Side chains at the interface between a nanobody and a MazF protein

Let's begin with a leucine. It sits on a helix near the C-terminus of our target, the transcriptional modulator of MazE/toxin MazF from Lactobacillales, and side chains from both CDR1 and CDR2 of our starting nanobody gather around it. All the structures and binding effects here are computed rather than measured, and they may be mistaken.

Here is the target: MSERTYPKQGQIIYINFSPAAGHEIVKRRPAVVVSNDILMQTSHFVWIVPISHGSYDGPEYPLHVALDERTKISGTVYTEQLKSFDFIARKWQYIEDMPHDILTQVIQKLQLAVTLPEQKDISK

And here is the starting binder, numbered sequentially along its chain: EVQLVESGGGLVQPGRSLTLSCAASGFTVRGHYVGWYRQAPGKQRELVAAILNGVTIYADSVKGRFTISRDNAKNSIYLQMNSLRPEDTALYYCAAWMPKTRKMYWGQGTQVTVSS

Predicted structure:
Amino acid sequence: MSERTYPKQGQIIYINFSPAAGHEIVKRRPAVVVSNDILMQTSHFVWIVPISHGSYDGPEYPLHVALDERTKISGTVYTEQLKSFDFIARKWQYIEDMPHDILTQVIQKLQLAVTLPEQKDISK
Amino acid sequence: EVQLVESGGGLVQPGRSLTLSCAASGFTVRGHYVGWYRQAPGKQRELVAAILNGVTIYADSVKGRFTISRDNAKNSIYLQMNSLRPEDTALYYCAAWMPKTRKMYWGQGTQVTVSS
């Protein structure tokens, strides 16, 4: 059987966020893969966060991570907009690897959002 | 009025330690995203460390060497910097995110210079 190819953690990919119908021009948008192999080896799903130039909360919003000149793709990583999609069903295309230090920030910002806080730090 | 006042910067030799302090007023550090950022000459400001509700994050370049902490009674945050390197030379800023205004508030910064 052919080996199944899937996006790898830390890759910046193009992916179609919009449903495609007929001969529509399909807009692909850049995103970084944040899930590790356990998800893609045990399912058809991948977790991604989008990269955009839009600034709804500005560049200082704590869950945004800016890309720098080391990447072909420019813009801001919006970690609060985590998405899950079927990588078999959706067309995706590898672009480049995100630098390790930037990827580390992205992963940590995601963890900040989903880690249970310590009881003593929760204000009434 | 939200205010953040950093202190503790200075000139230190490589391999030594330094502790930065940030006194906050106008809000409580408890329950708010607060952290340390730095800017070296000619570079963009970058995240060094942050804390929210006991969860901490660190830039890859400082992980294992720097520790952020918070003292709710003193309404302050700290950055313990160990094993300092010349590349840690920068102006260090204390920062806090205010959800109501959707703005990051910054101190004026404290200079850290690591040099022989």

That leucine is target Leu112. Along its helix and the loop that follows lies the binder's CDR2, while CDR3 meets another target loop, Glu60 to Pro62. We compare each variant with the current lead, which at first is the starting binder.

For the p.Ile57Val variant, in CDR2, predicted affinity falls sharply. Binder Ile57 rests against Gln108, Lys109 and Leu112 of the target helix. Valine is just one carbon smaller, yet the variant cannot be placed reliably on the target, so we can only suspect that the extra reach matters.

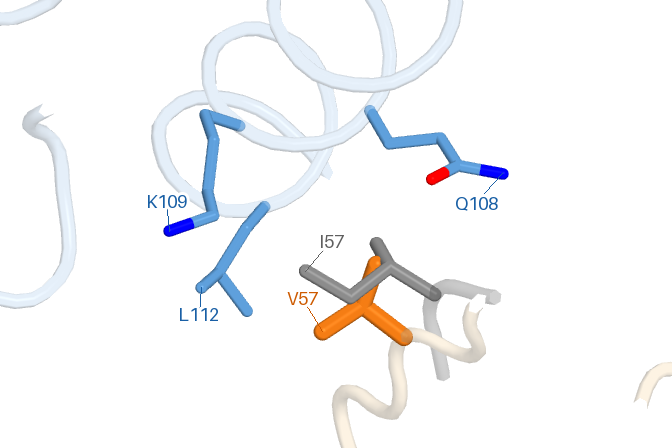
The p.Ile57Val substitution, with the old side chain in gray, the new one in orange, and target Gln108, Lys109 and Leu112 in blue. Here and below, any dashes link polar atoms that lie close in one sampled model; only those that persist from model to model count as bonds in the text.

Modelled binding after p.Val55Leu, also in CDR2, remains comparable. Valine and leucine both lie against target Leu112 and Thr115, so the added carbon seems to fit without contributing much. We keep valine.

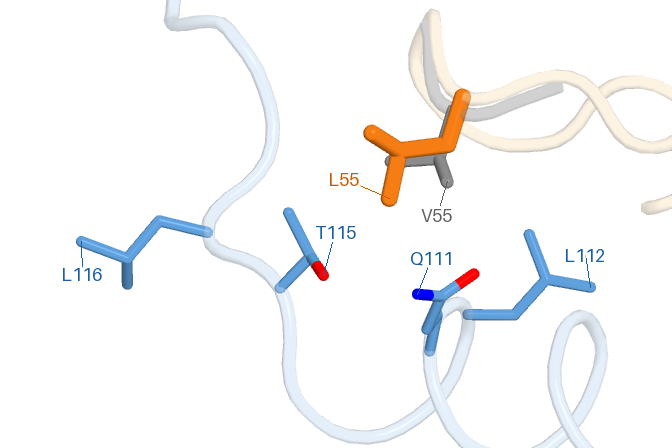
The p.Val55Leu substitution beside target Gln111, Leu112, Thr115 and Leu116.

Within CDR3, p.Met104Asn greatly decreases expected affinity. Methionine leans on target Glu60, and with asparagine no dependable pose emerges. A short, polar amide may be a poor replacement for a long, flexible, nonpolar chain.

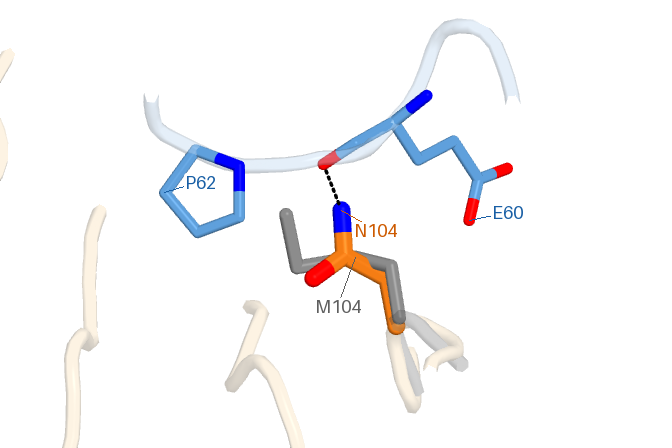
The p.Met104Asn substitution with target Glu60 and Pro62.

For the p.Thr56Ser variant, in CDR2, predicted affinity rises. Threonine has no consistent contact with the target, and serine, which keeps the hydroxyl and drops the methyl, only grazes target Gln108. The contacts don't explain the gain. This variant becomes the current lead, and Ser56 is carried forward.

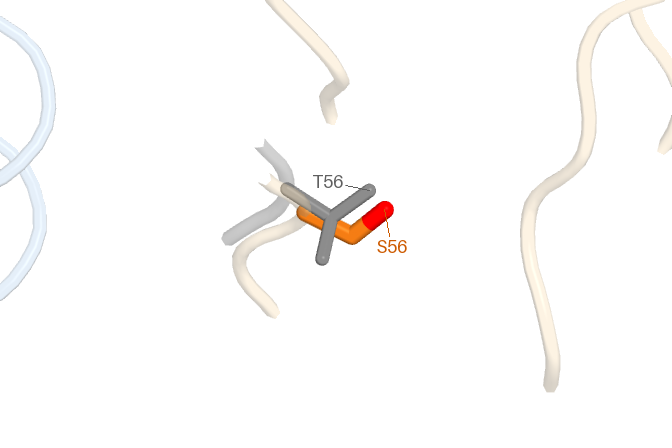
The p.Thr56Ser substitution, with no target residue near enough to draw.

Computed binding after p.Val55Trp deteriorates severely. Valine's packing against target Leu112 and Thr115 gives way to a complex with no trustworthy arrangement. Since leucine is tolerated here, the large, rigid indole probably exceeds the available room.

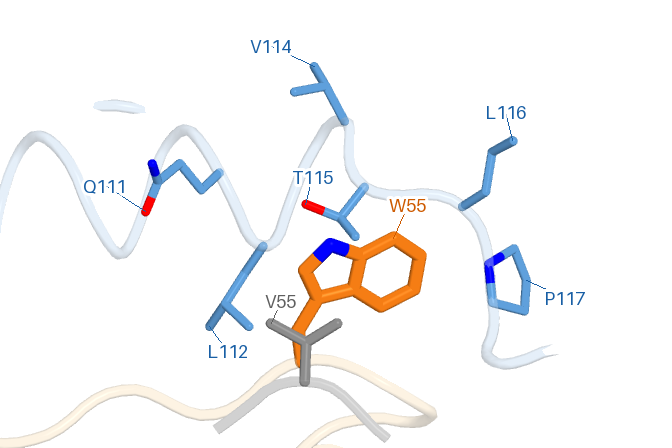
The p.Val55Trp variant laid onto the earlier pose, near target Gln111, Leu112 and Val114 to Pro117.

In CDR3, p.Met104Leu leaves predicted affinity about where it is. In the current lead, methionine touches target Glu60 and Pro62, whereas leucine reaches only Glu60. A nonpolar chain of similar size appears to suffice, even without the proline contact. Methionine stays.

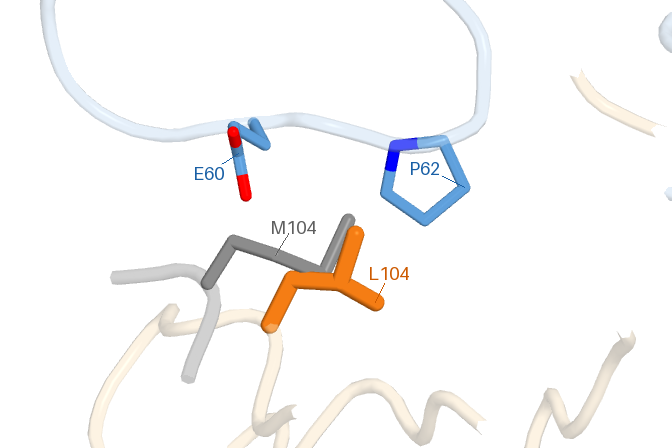
The p.Met104Leu substitution with target Glu60 and Pro62.

For the p.Ile57Ser variant, expected affinity falls. Serine keeps target Leu112 but lets go of Gln108 and Lys109, and the nanobody shifts. Binder Leu47 now packs against target Gln108 and hydrogen-bonds to it through its own backbone, and binder Trp97 meets target Asp57. Meanwhile, binder Tyr33 and Val55 leave target Leu112, and binder Asn53 leaves target Pro117. The new contacts apparently fail to repay the lost packing.

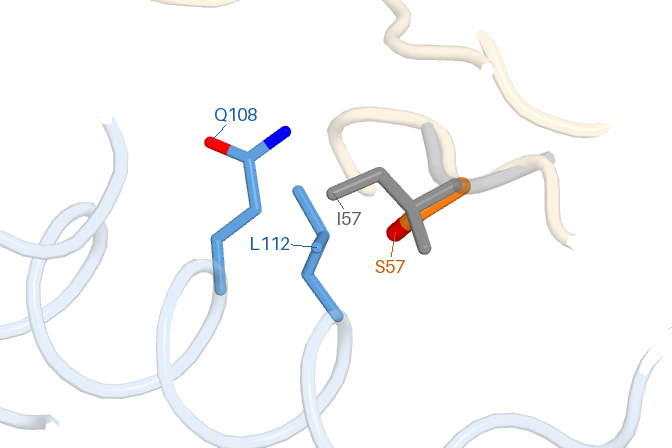
The p.Ile57Ser substitution with target Gln108 and Leu112, the old binder laid onto the new pose.

Modelled binding after p.Met104Asn, this time alongside Ser56, deteriorates. Asparagine still touches target Glu60 and hydrogen-bonds to its backbone, but lacks methionine's contact with Pro62. Elsewhere, binder Ile57 loses target Leu112, and binder Trp106 loses its hydrogen bond to target Glu60. Leucine also misses the proline without harm, so the likelier trouble is polarity and these wider losses.

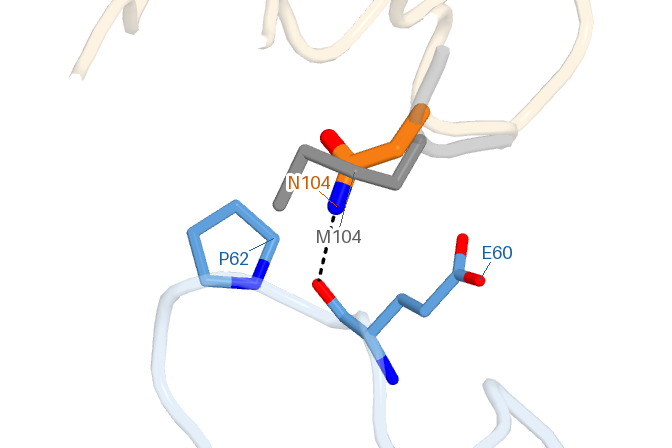
The p.Met104Asn substitution in the Ser56 binder, beside target Glu60 and Pro62.

Within CDR2, p.Asn53Val strongly decreases predicted affinity. Asparagine sits against target Pro117, while the valine variant has no reliable placement. You might expect valine to suit a proline ring, but its branching close to the backbone may disturb the binder's loop.

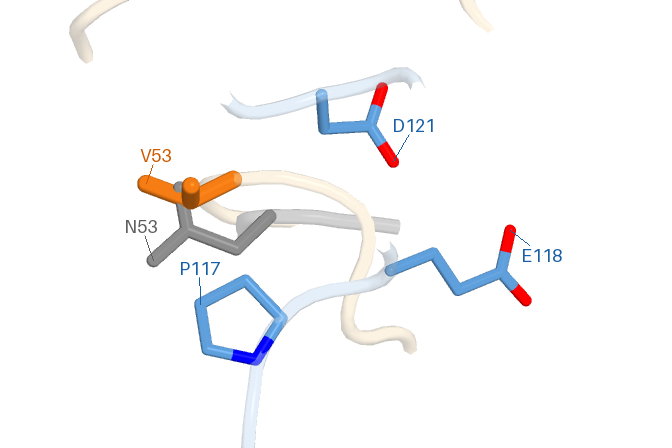
The p.Asn53Val substitution near target Pro117, Glu118 and Asp121.

For the p.Ile57Leu variant, computed affinity falls steeply. Leucine meets target Gln108, Lys109 and Leu112 just as isoleucine does, so the contacts alone offer no explanation. The residues are isomers, which suggests that the position of the branch matters.

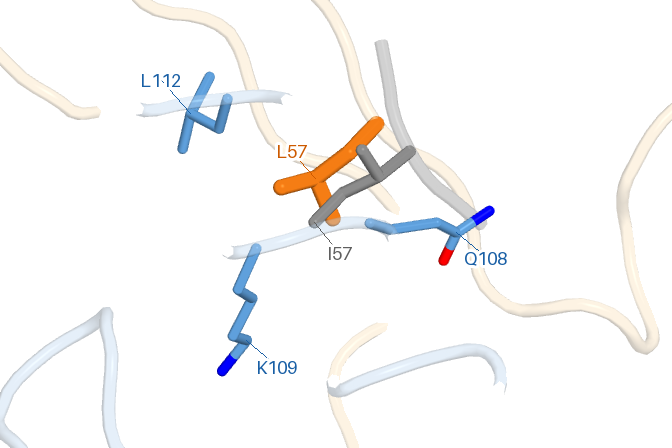
The p.Ile57Leu substitution with target Gln108, Lys109 and Leu112.

Predicted binding after p.Trp97Ile, in CDR3, weakens. Tryptophan spans target Tyr61 and Pro62, but isoleucine covers only the proline, and binder Trp106 loses its hydrogen bond to target Glu60. There are gains too: binder Arg30 forms a salt bridge with target Glu118 and a hydrogen bond to the Gln119 backbone, and binder Leu52 meets target Leu112. They seem not to make up for the broad aromatic surface.

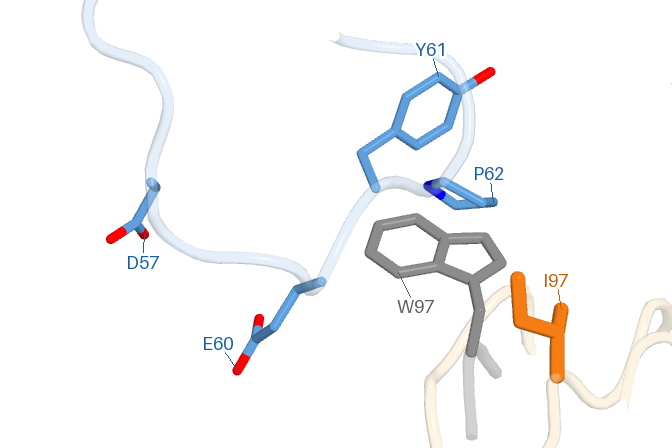
The p.Trp97Ile substitution with target Asp57, Glu60, Tyr61 and Pro62.

With Ser56 in place, p.Ile57Val greatly decreases expected affinity. Where isoleucine lies along target Gln108, Lys109 and Leu112, valine again yields no credible pose. The neighbouring serine evidently doesn't compensate for the shorter side chain.

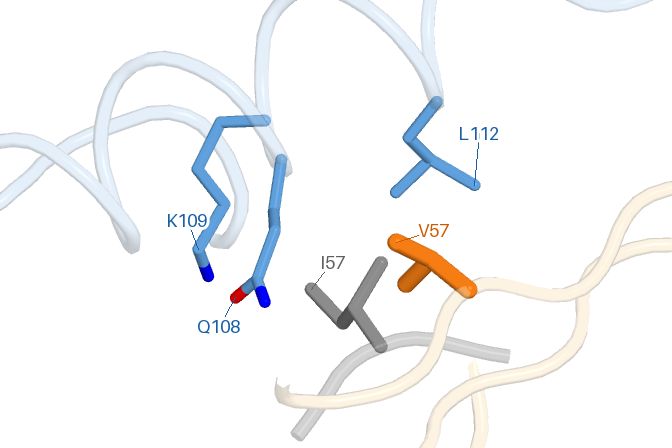
The p.Ile57Val substitution in the Ser56 binder, beside target Gln108, Lys109 and Leu112.

For the p.Asn53Arg variant, modelled affinity falls. Arginine preserves the contact with target Pro117 but forms no salt bridge with the nearby acidic residues, and binder Met104 loses target Pro62. Taken with the valine result, this suggests a preference for asparagine's compact, polar shape.

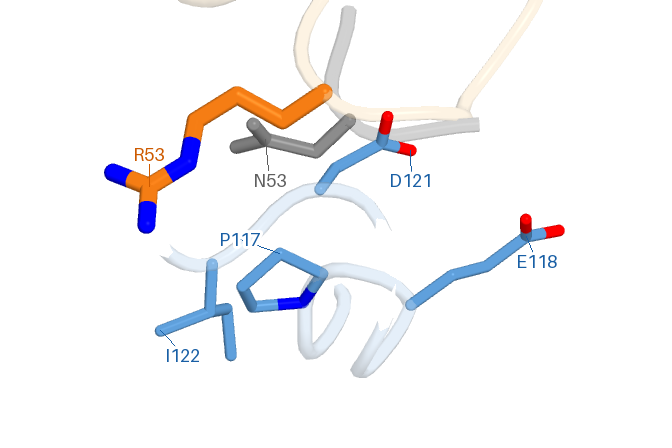
The p.Asn53Arg substitution near target Pro117, Glu118, Asp121 and Ile122.

Predicted binding after p.Gly54Arg, one position along CDR2, improves. Glycine merely brushes target Glu118. Arginine lies against target Leu116 and hydrogen-bonds to the Pro117 backbone, while its own backbone bonds to target Thr115. Around it, binder Arg30 gains a salt bridge with target Glu118, and binder Leu52 and Asn53 gain packing against target Leu112 and Thr115, respectively. A long chain with a hydrogen-donating tip plausibly suits a loop offering both nonpolar surface and backbone carbonyls. This is now the current lead, carrying Arg54 and Ser56.

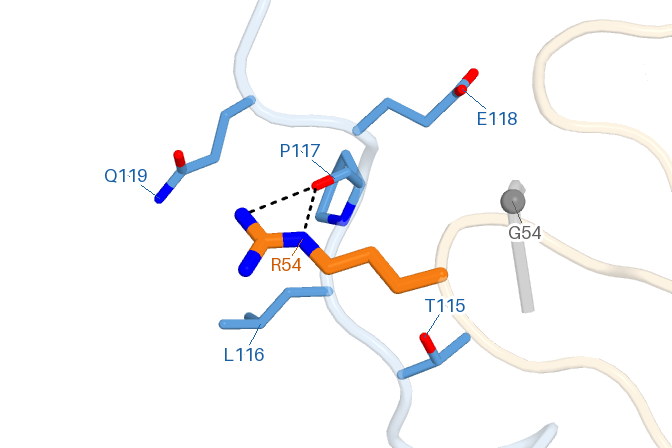
The p.Gly54Arg substitution alongside target Thr115 to Gln119.

Within this binder, p.Ile57Val decreases computed affinity. Here we can see a difference: valine holds on to target Gln108 and Leu112 but loses Lys109. That fits the idea that it is too short to cover this stretch of helix.

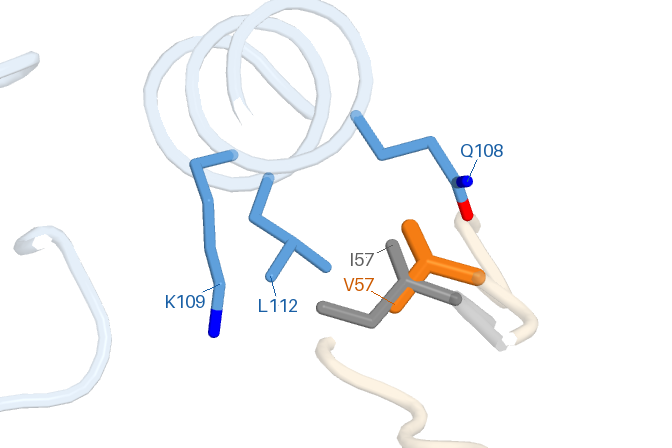
The p.Ile57Val substitution in the binder carrying Arg54 and Ser56, beside target Gln108, Lys109 and Leu112.

For the p.Tyr33Arg variant, in CDR1, predicted affinity falls sharply. Tyrosine bridges target Pro62 and Leu112, linking loop and helix, and with arginine the binder's placement becomes uncertain. A flexible, charged chain is probably a poor substitute for a ring between these nonpolar residues.

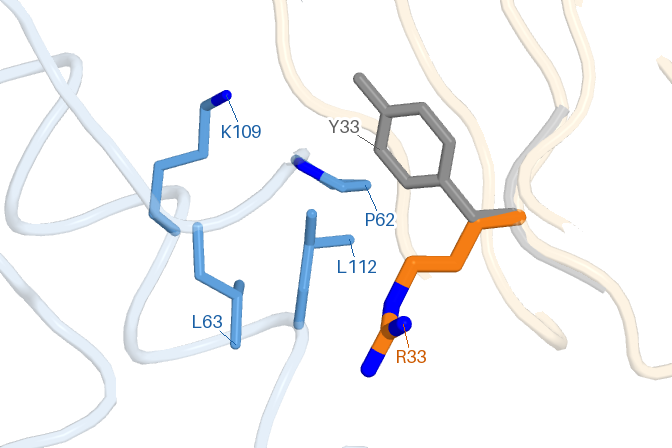
The p.Tyr33Arg variant laid onto the earlier pose, near target Pro62, Leu63, Lys109 and Leu112.

Modelled binding after p.Ile57Tyr deteriorates severely. Tyrosine keeps target Leu112 but trades Gln108 and Lys109 for Gln111, and the nanobody moves. Binder Gln44 gains a hydrogen bond to target Gln105, and binder Arg54 bonds to the backbone of target Glu118. However, binder Arg30, Leu52 and Asn53 lose the contacts that arrived with Arg54. The ring seems too bulky for isoleucine's place.

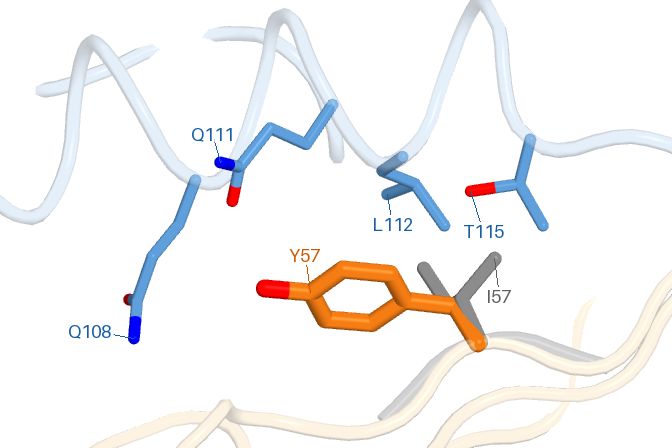
The p.Ile57Tyr substitution with target Gln108, Gln111, Leu112 and Thr115, the old binder laid onto the new pose.

So the best design overall combines p.Gly54Arg and p.Thr56Ser. It is predicted to bind far better than the starting binder, with moderate confidence in the modelled interface.

Here is its sequence: EVQLVESGGGLVQPGRSLTLSCAASGFTVRGHYVGWYRQAPGKQRELVAAILNRVSIYADSVKGRFTISRDNAKNSIYLQMNSLRPEDTALYYCAAWMPKTRKMYWGQGTQVTVSS

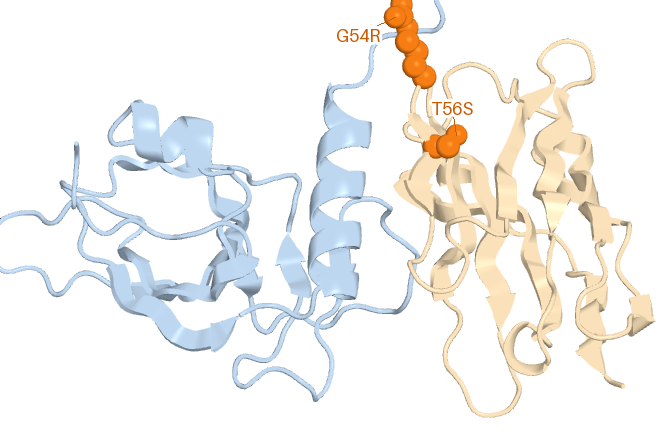
The whole final complex, with the target in pale blue, the binder in pale orange, and side chains that differ from the start as orange spheres.

What, then, does this target want? Around target Leu112, the predictions favor a close-fitting, largely nonpolar cluster of binder Tyr33, Leu52, Val55 and Ile57. They prefer isoleucine at binder position 57 to valine, leucine, serine and tyrosine, and accept either valine or leucine at 55. Next door they favor serine over threonine at 56, for reasons that remain unclear.

Along the target loop from Thr115 to Glu118, they favor a compact asparagine at binder position 53 and an arginine at 54 that can both pack and hydrogen-bond, with binder Arg30 and Arg70 pairing with target Glu118. Facing target Glu60 to Pro62, they favor a broad aromatic at binder position 97 and methionine or leucine at 104.

As for what to avoid in the binder, the predictions disfavor large rings at 55 and 57, arginine at 33, valine or arginine at 53, isoleucine at 97, and a short polar amide at 104.